# Shaping a minibinder for a Chlamydia cytidylyltransferase

The binder covers a broad surface of 2-C-methyl-D-erythritol 4-phosphate cytidylyltransferase from Chlamydia pneumoniae, where exposed strand edges lie among hydrophobic side chains, charged loops and parts of helices. Every structure and binding outcome described here is computed rather than measured.

Target sequence: MIKSSLILLSGGQGTRFGSKIPKQYLPLNGTPLVLHSLKILSSLPQIAEVIVVCDPSYQETFQEYPVSFAIPGERRQDSVFSGLQQVSYPWVIIHDGARPFIYPDEIHDLLETAEKIGATALASPIPYTIKQRNPVRTLDRDNLAIIHTPQCIKTEILREGLALAKEKQLTLVDDIEAAEIIGKPSQLVFNKHPQIKISYPEDLTIAQALL

Starting minibinder, 94 residues: GDDDGNEVTLTPDGDVIIISVNGEPILEIDYNGADPNSAVEILEDPNGTRYRAVPIRDTMYVWELTDDPNDLEEFAEYIAEVIEEELEEEEEEQ

Each trial changes the best binder so far, the incumbent, and is judged against it.

## Trial 1: Positions 44 and 46

With E to W at position 44 and P to H at position 46, predicted affinity falls sharply. The incumbent's E44 pairs its backbone with target A145 and rests against target I147, while its loop residue P46 touches target N143. The larger rings may fit poorly, but the variant cannot be placed reliably enough to tell.

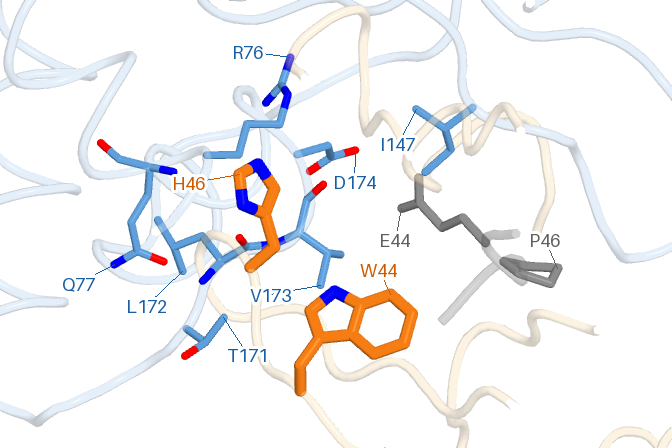
E to W at 44 and P to H at 46, overlaid on the earlier pose, with old side chains gray, new ones orange and target residues including R76, I147 and V173 blue. In every panel, a dashed line is a polar contact in that particular model; the text follows the consensus of the predictions, so the two can differ.

## Trial 2: Positions 25 and 50

Changing P to L at position 25 and R to N at position 50 is computed to be strongly unfavorable. Binder R50 reaches from a strand to form salt bridges with target D174 and E180. Short, neutral asparagine keeps only a contact with target V173, a loss that probably outweighs binder L25 meeting target R16.

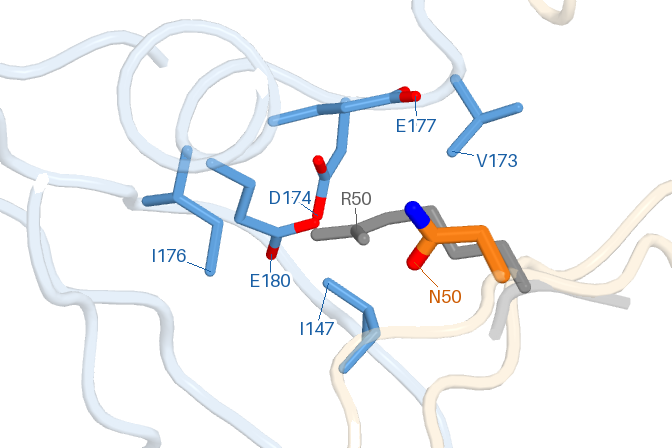
R to N at 50, beside target V173, D174 and E180.

## Trial 3: Positions 26 and 62

Together, I to A at position 26 and V to K at position 62 are predicted to be very harmful. Both original strand residues cover hydrophobic parts of the target: F17 for the isoleucine, I130 and L139 for the valine. Shrinking one and charging the other plausibly spoils that fit, though no dependable complex emerges.

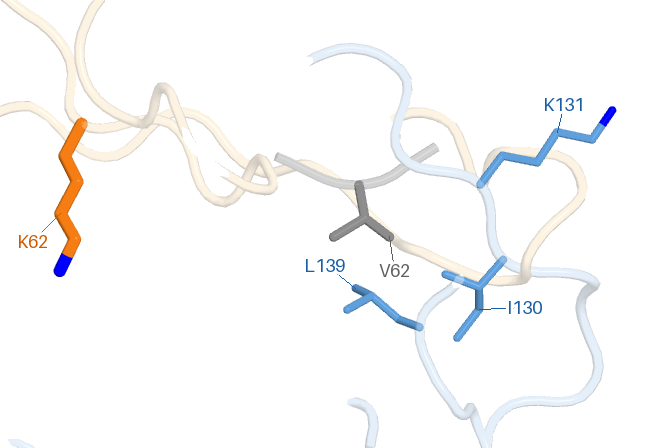
V to K at 62, overlaid on the earlier pose near target I130, K131 and L139.

## Trial 4: Positions 56 and 72

After I to L at position 56 and L to F at position 72, predicted affinity rises, and both changes are kept. Strand position 56 grazes target Y200 either way, and helix position 72 has no lasting target contact. Elsewhere, binder A34 gains target V173 while other contacts disappear, leaving no clear explanation.

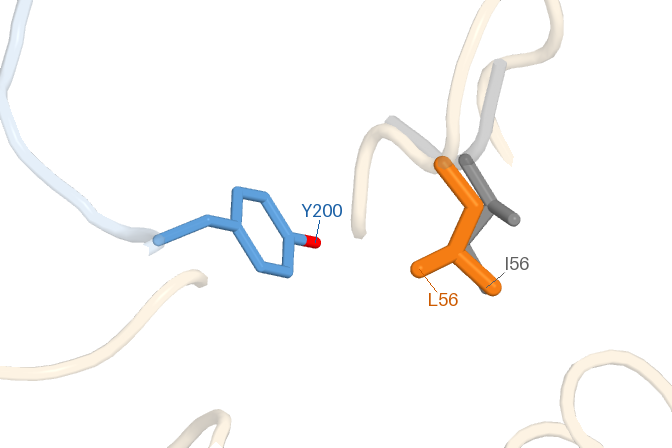
I to L at 56, beside target Y200.

## Trial 5: Positions 16 and 26

Changing V to T at position 16 and I to V at position 26 is predicted to be helpful, giving a new incumbent. Position 16 stops brushing target R16, and position 26 still skims target S199 and Y200. The benefit may be indirect, since binder M60 and V62 now settle against hydrophobic target I130.

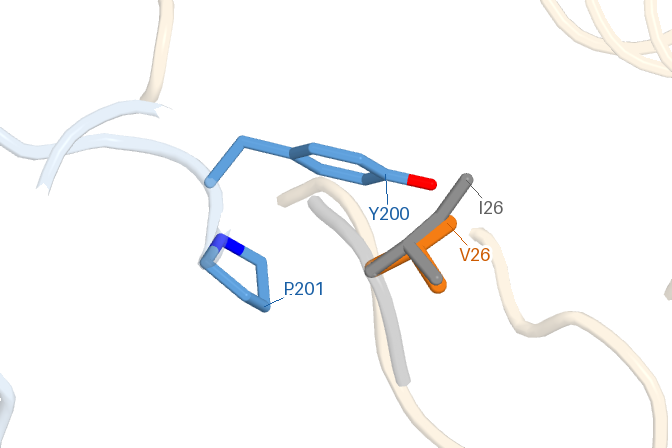
I to V at 26, near target Y200 and P201.

## Trial 6: Positions 44, 46 and 55

With E to V at position 44, P to A at position 46 and P to I at position 55, predicted binding is greatly reduced. In the incumbent, E44 lies against target I147 and L188, and the prolines touch target N143 and Y128. The variant's placement is too uncertain to show which contacts suffer.

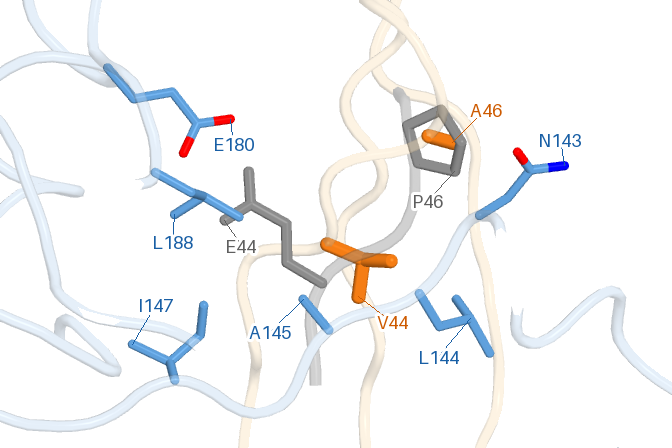
E to V at 44 and P to A at 46, with target N143, I147 and L188.

## Trial 7: Positions 30 and 32

Two loop changes, D to E at position 30 and N to E at position 32, are computed to be unfavorable. Both side chains lengthen, yet position 30 still has no stable partner and position 32 still touches target T171. The contacts do not explain the decline.

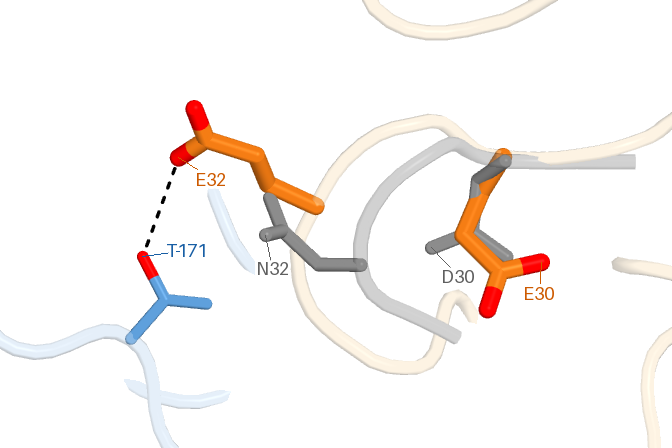
D to E at 30 and N to E at 32, with target T171.

## Trial 8: Positions 46 and 55

When P to A at position 46 accompanies P to I at position 55, predicted affinity falls. The alanine forms a backbone hydrogen bond with target N143 and the isoleucine keeps target Y128, but binder M60 loses target I130. The drop is milder than in trial 6, suggesting that valine at 44 adds damage there.

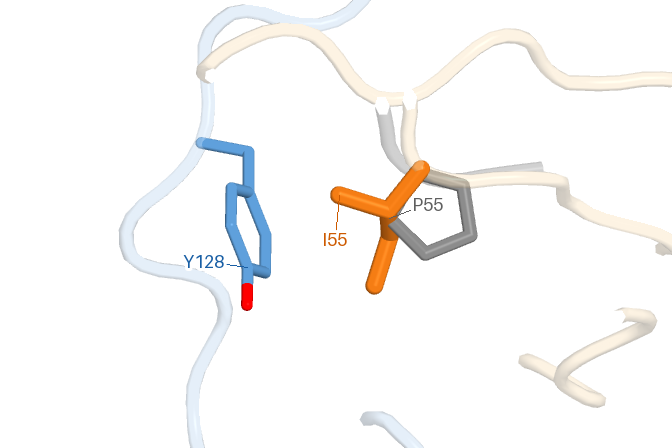
P to I at 55, beside target Y128.

## Trial 9: Positions 41 and 50

The pair E to Q at position 41 and R to P at position 50 is predicted to be harmful. Glutamine stays against target I146 but gives up the salt bridge to target R99. Proline loses all of the arginine's contacts and lacks the backbone NH used in strand pairing. Either change could be responsible.

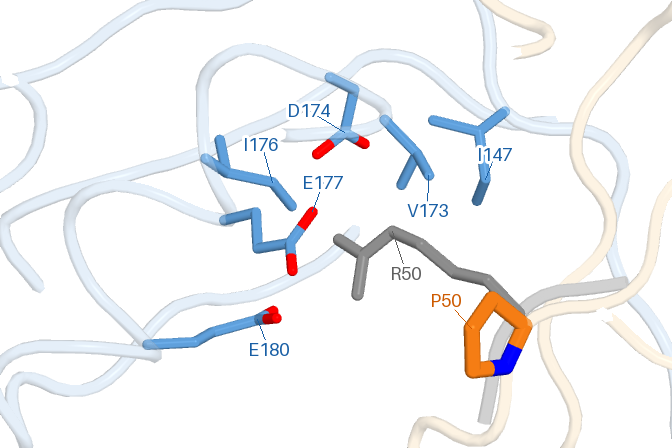
R to P at 50, with target D174, E177 and E180.

## Trial 10: Positions 40 and 43

With V to K at position 40 and L to M at position 43, predicted affinity falls steeply. The backbone of binder V40 hydrogen-bonds to target K197, so another lysine might be repelled. Methionine might also fit target I126 and I146 less well than branched leucine. Without a trustworthy bound model, both ideas remain tentative.

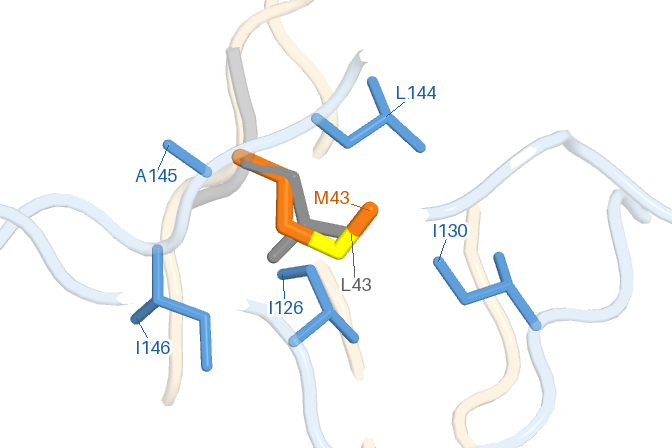
L to M at 43, near target I126 and I146.

## Trial 11: Positions 50 and 64

Following R to V at position 50 and E to Q at position 64, predicted binding is reduced. Valine only grazes target V173 and cannot pair with the neighboring acids. Glutamine gives up merely faint contacts around target R137, so the missing arginine seems the likelier cause.

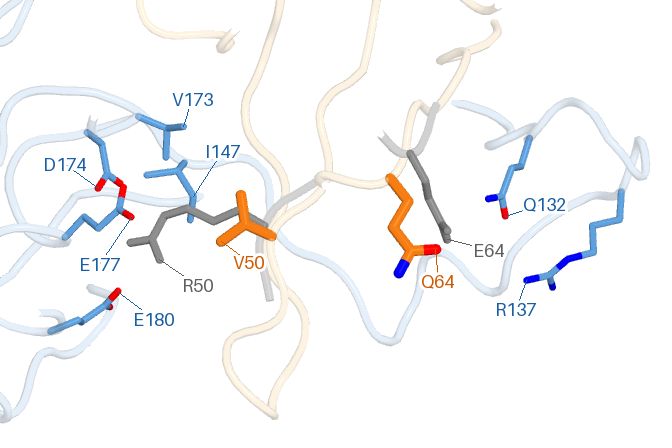
R to V at 50 and E to Q at 64, with target R137, D174 and E180.

## Trial 12: Positions 26 and 60

Combining V to I at position 26 with M to T at position 60 is computed to be highly unfavorable. Binder M60 spans target Y128, I130 and I146, a hydrophobic patch that short, polar threonine probably cannot cover. The variant finds no convincing placement, and it also reverses part of trial 5, so the blame may be shared.

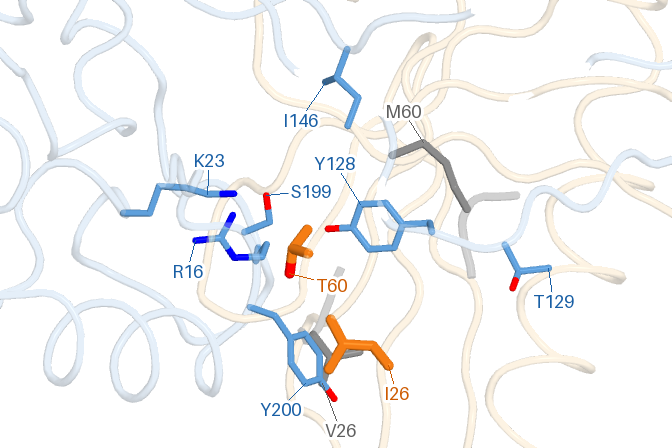
M to T at 60 and V to I at 26, overlaid on the earlier pose with target Y128, I146 and Y200.

## Trial 13: Positions 25, 44 and 50

With P to Q at position 25, E to F at position 44 and R to M at position 50, predicted binding is much reduced. Glutamine loosens the contact with target F17, while phenylalanine preserves strand pairing but sits against charged target E180. Methionine reaches target D174 and E177 without salt bridges, suggesting that length cannot replace charge.

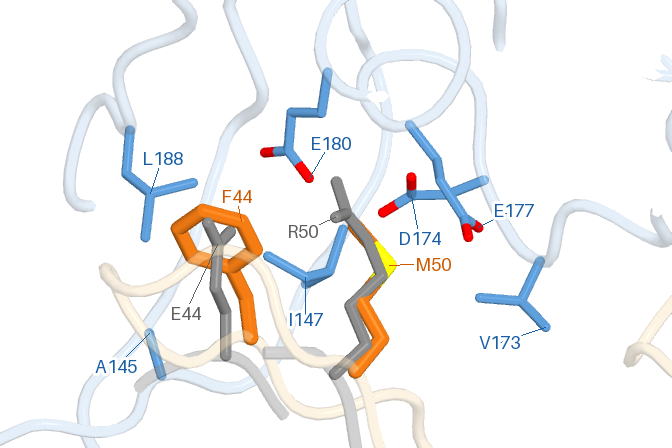
E to F at 44 and R to M at 50, with target I147, D174 and E180.

## Trial 14: Positions 55, 65 and 86

With P to I at position 55, L to I at position 65 and E to L at position 86, predicted binding is improved, and all three carry forward. Binder I55 keeps target Y128, loop residue I65 gains a hydrophobic contact with target V173, and helix position 86 still lacks a partner. The binder shifts, bringing its Y31 onto target T171. Isoleucine at 55 also appears in trials 6 and 8, so credit belongs to the combination.

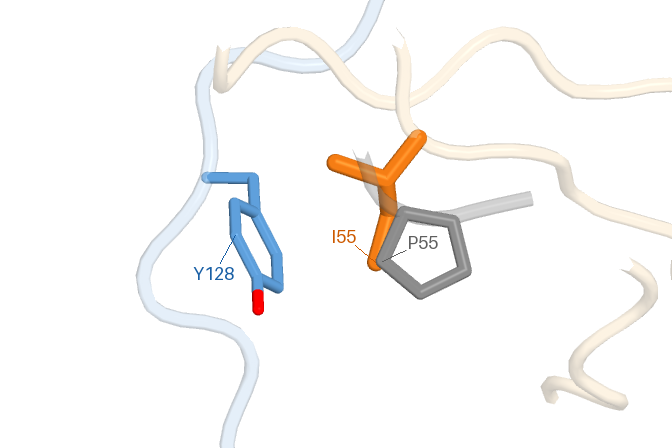
P to I at 55, with target Y128.

## Trial 15: Positions 46 and 64

Changing P to Y at position 46 and E to D at position 64 is predicted to be severely harmful. Tyrosine makes a backbone hydrogen bond with target N143, the shorter acid loses its salt bridge to target R137, and the binder moves. Trial 5 tolerates losing that bridge, so removing proline's rigidity may matter too.

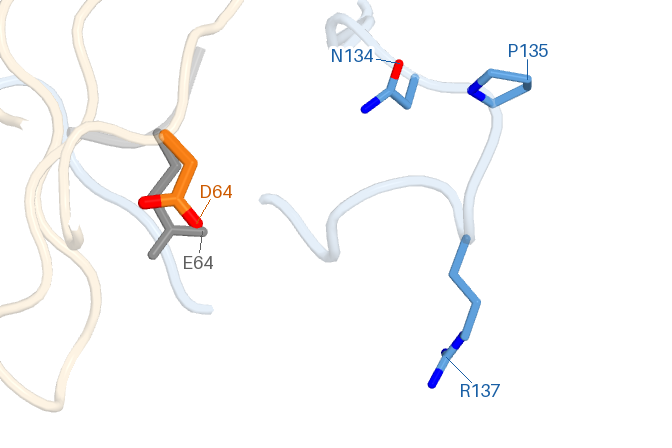
E to D at 64, near target N134, P135 and R137.

## Trial 16: Positions 27 and 44

After L to P at position 27 and E to D at position 44, predicted affinity falls a long way. Binder L27 only brushes target F17, but proline could distort its strand, and aspartate may be too short to cover target I147 and L188. No reliable pose is available to check either inference.

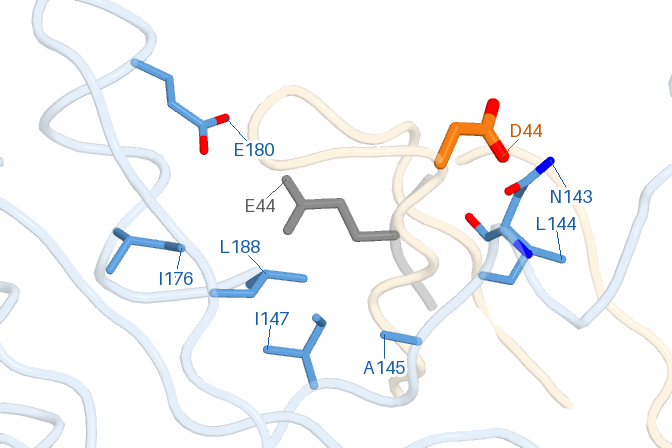
E to D at 44, overlaid on the earlier pose near target A145, I147 and L188.

## What this target wants

The best design comes from trial 14 and includes the changes of trials 4 and 5. Its interface is confidently modelled, and predicted binding is greatly improved over the start.

Final sequence: GDDDGNEVTLTPDGDTIIISVNGEPVLEIDYNGADPNSAVEILEDPNGTRYRAVILRDTMYVWEITDDPNDFEEFAEYIAEVIEELLEEEEEEQ

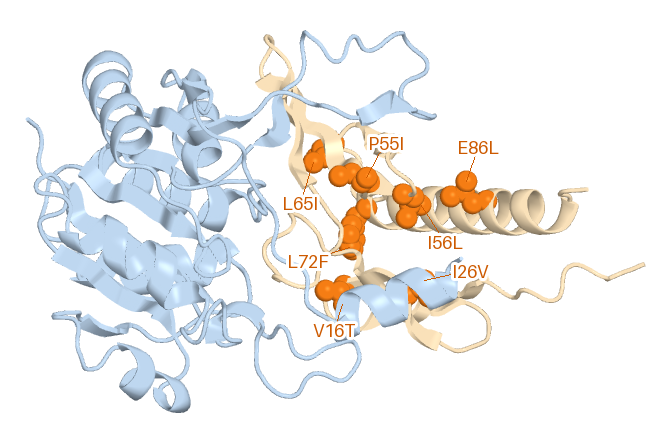
The final complex, with the target pale blue, the binder pale orange and side chains that differ from the start as orange spheres.

The predictions favor backbone pairing at two strand edges: binder positions 42 and 44 with target I147 and A145, and binder positions 60 and 62 with target T129 and K131. Alongside, hydrophobic binder residues L43, M60 and V62 cover the target patch of I126, Y128, I130 and I146, while binder I42 and I65 meet target V173.

They also favor a long, positive side chain at binder position 50, facing target D174 and E180, with glutamate retained at 44 despite those nearby acids, and proline at 46. Binder acids at 28, 64 and 81 complement target R16, R137 and R133.

Changes come in groups, so individual preferences are inferred. Still, the predictions argue against neutralizing 50, replacing 44 or 46, making 60 or 62 polar, or adding proline to strands. The predicted gains come mostly from conservative changes around these central contacts.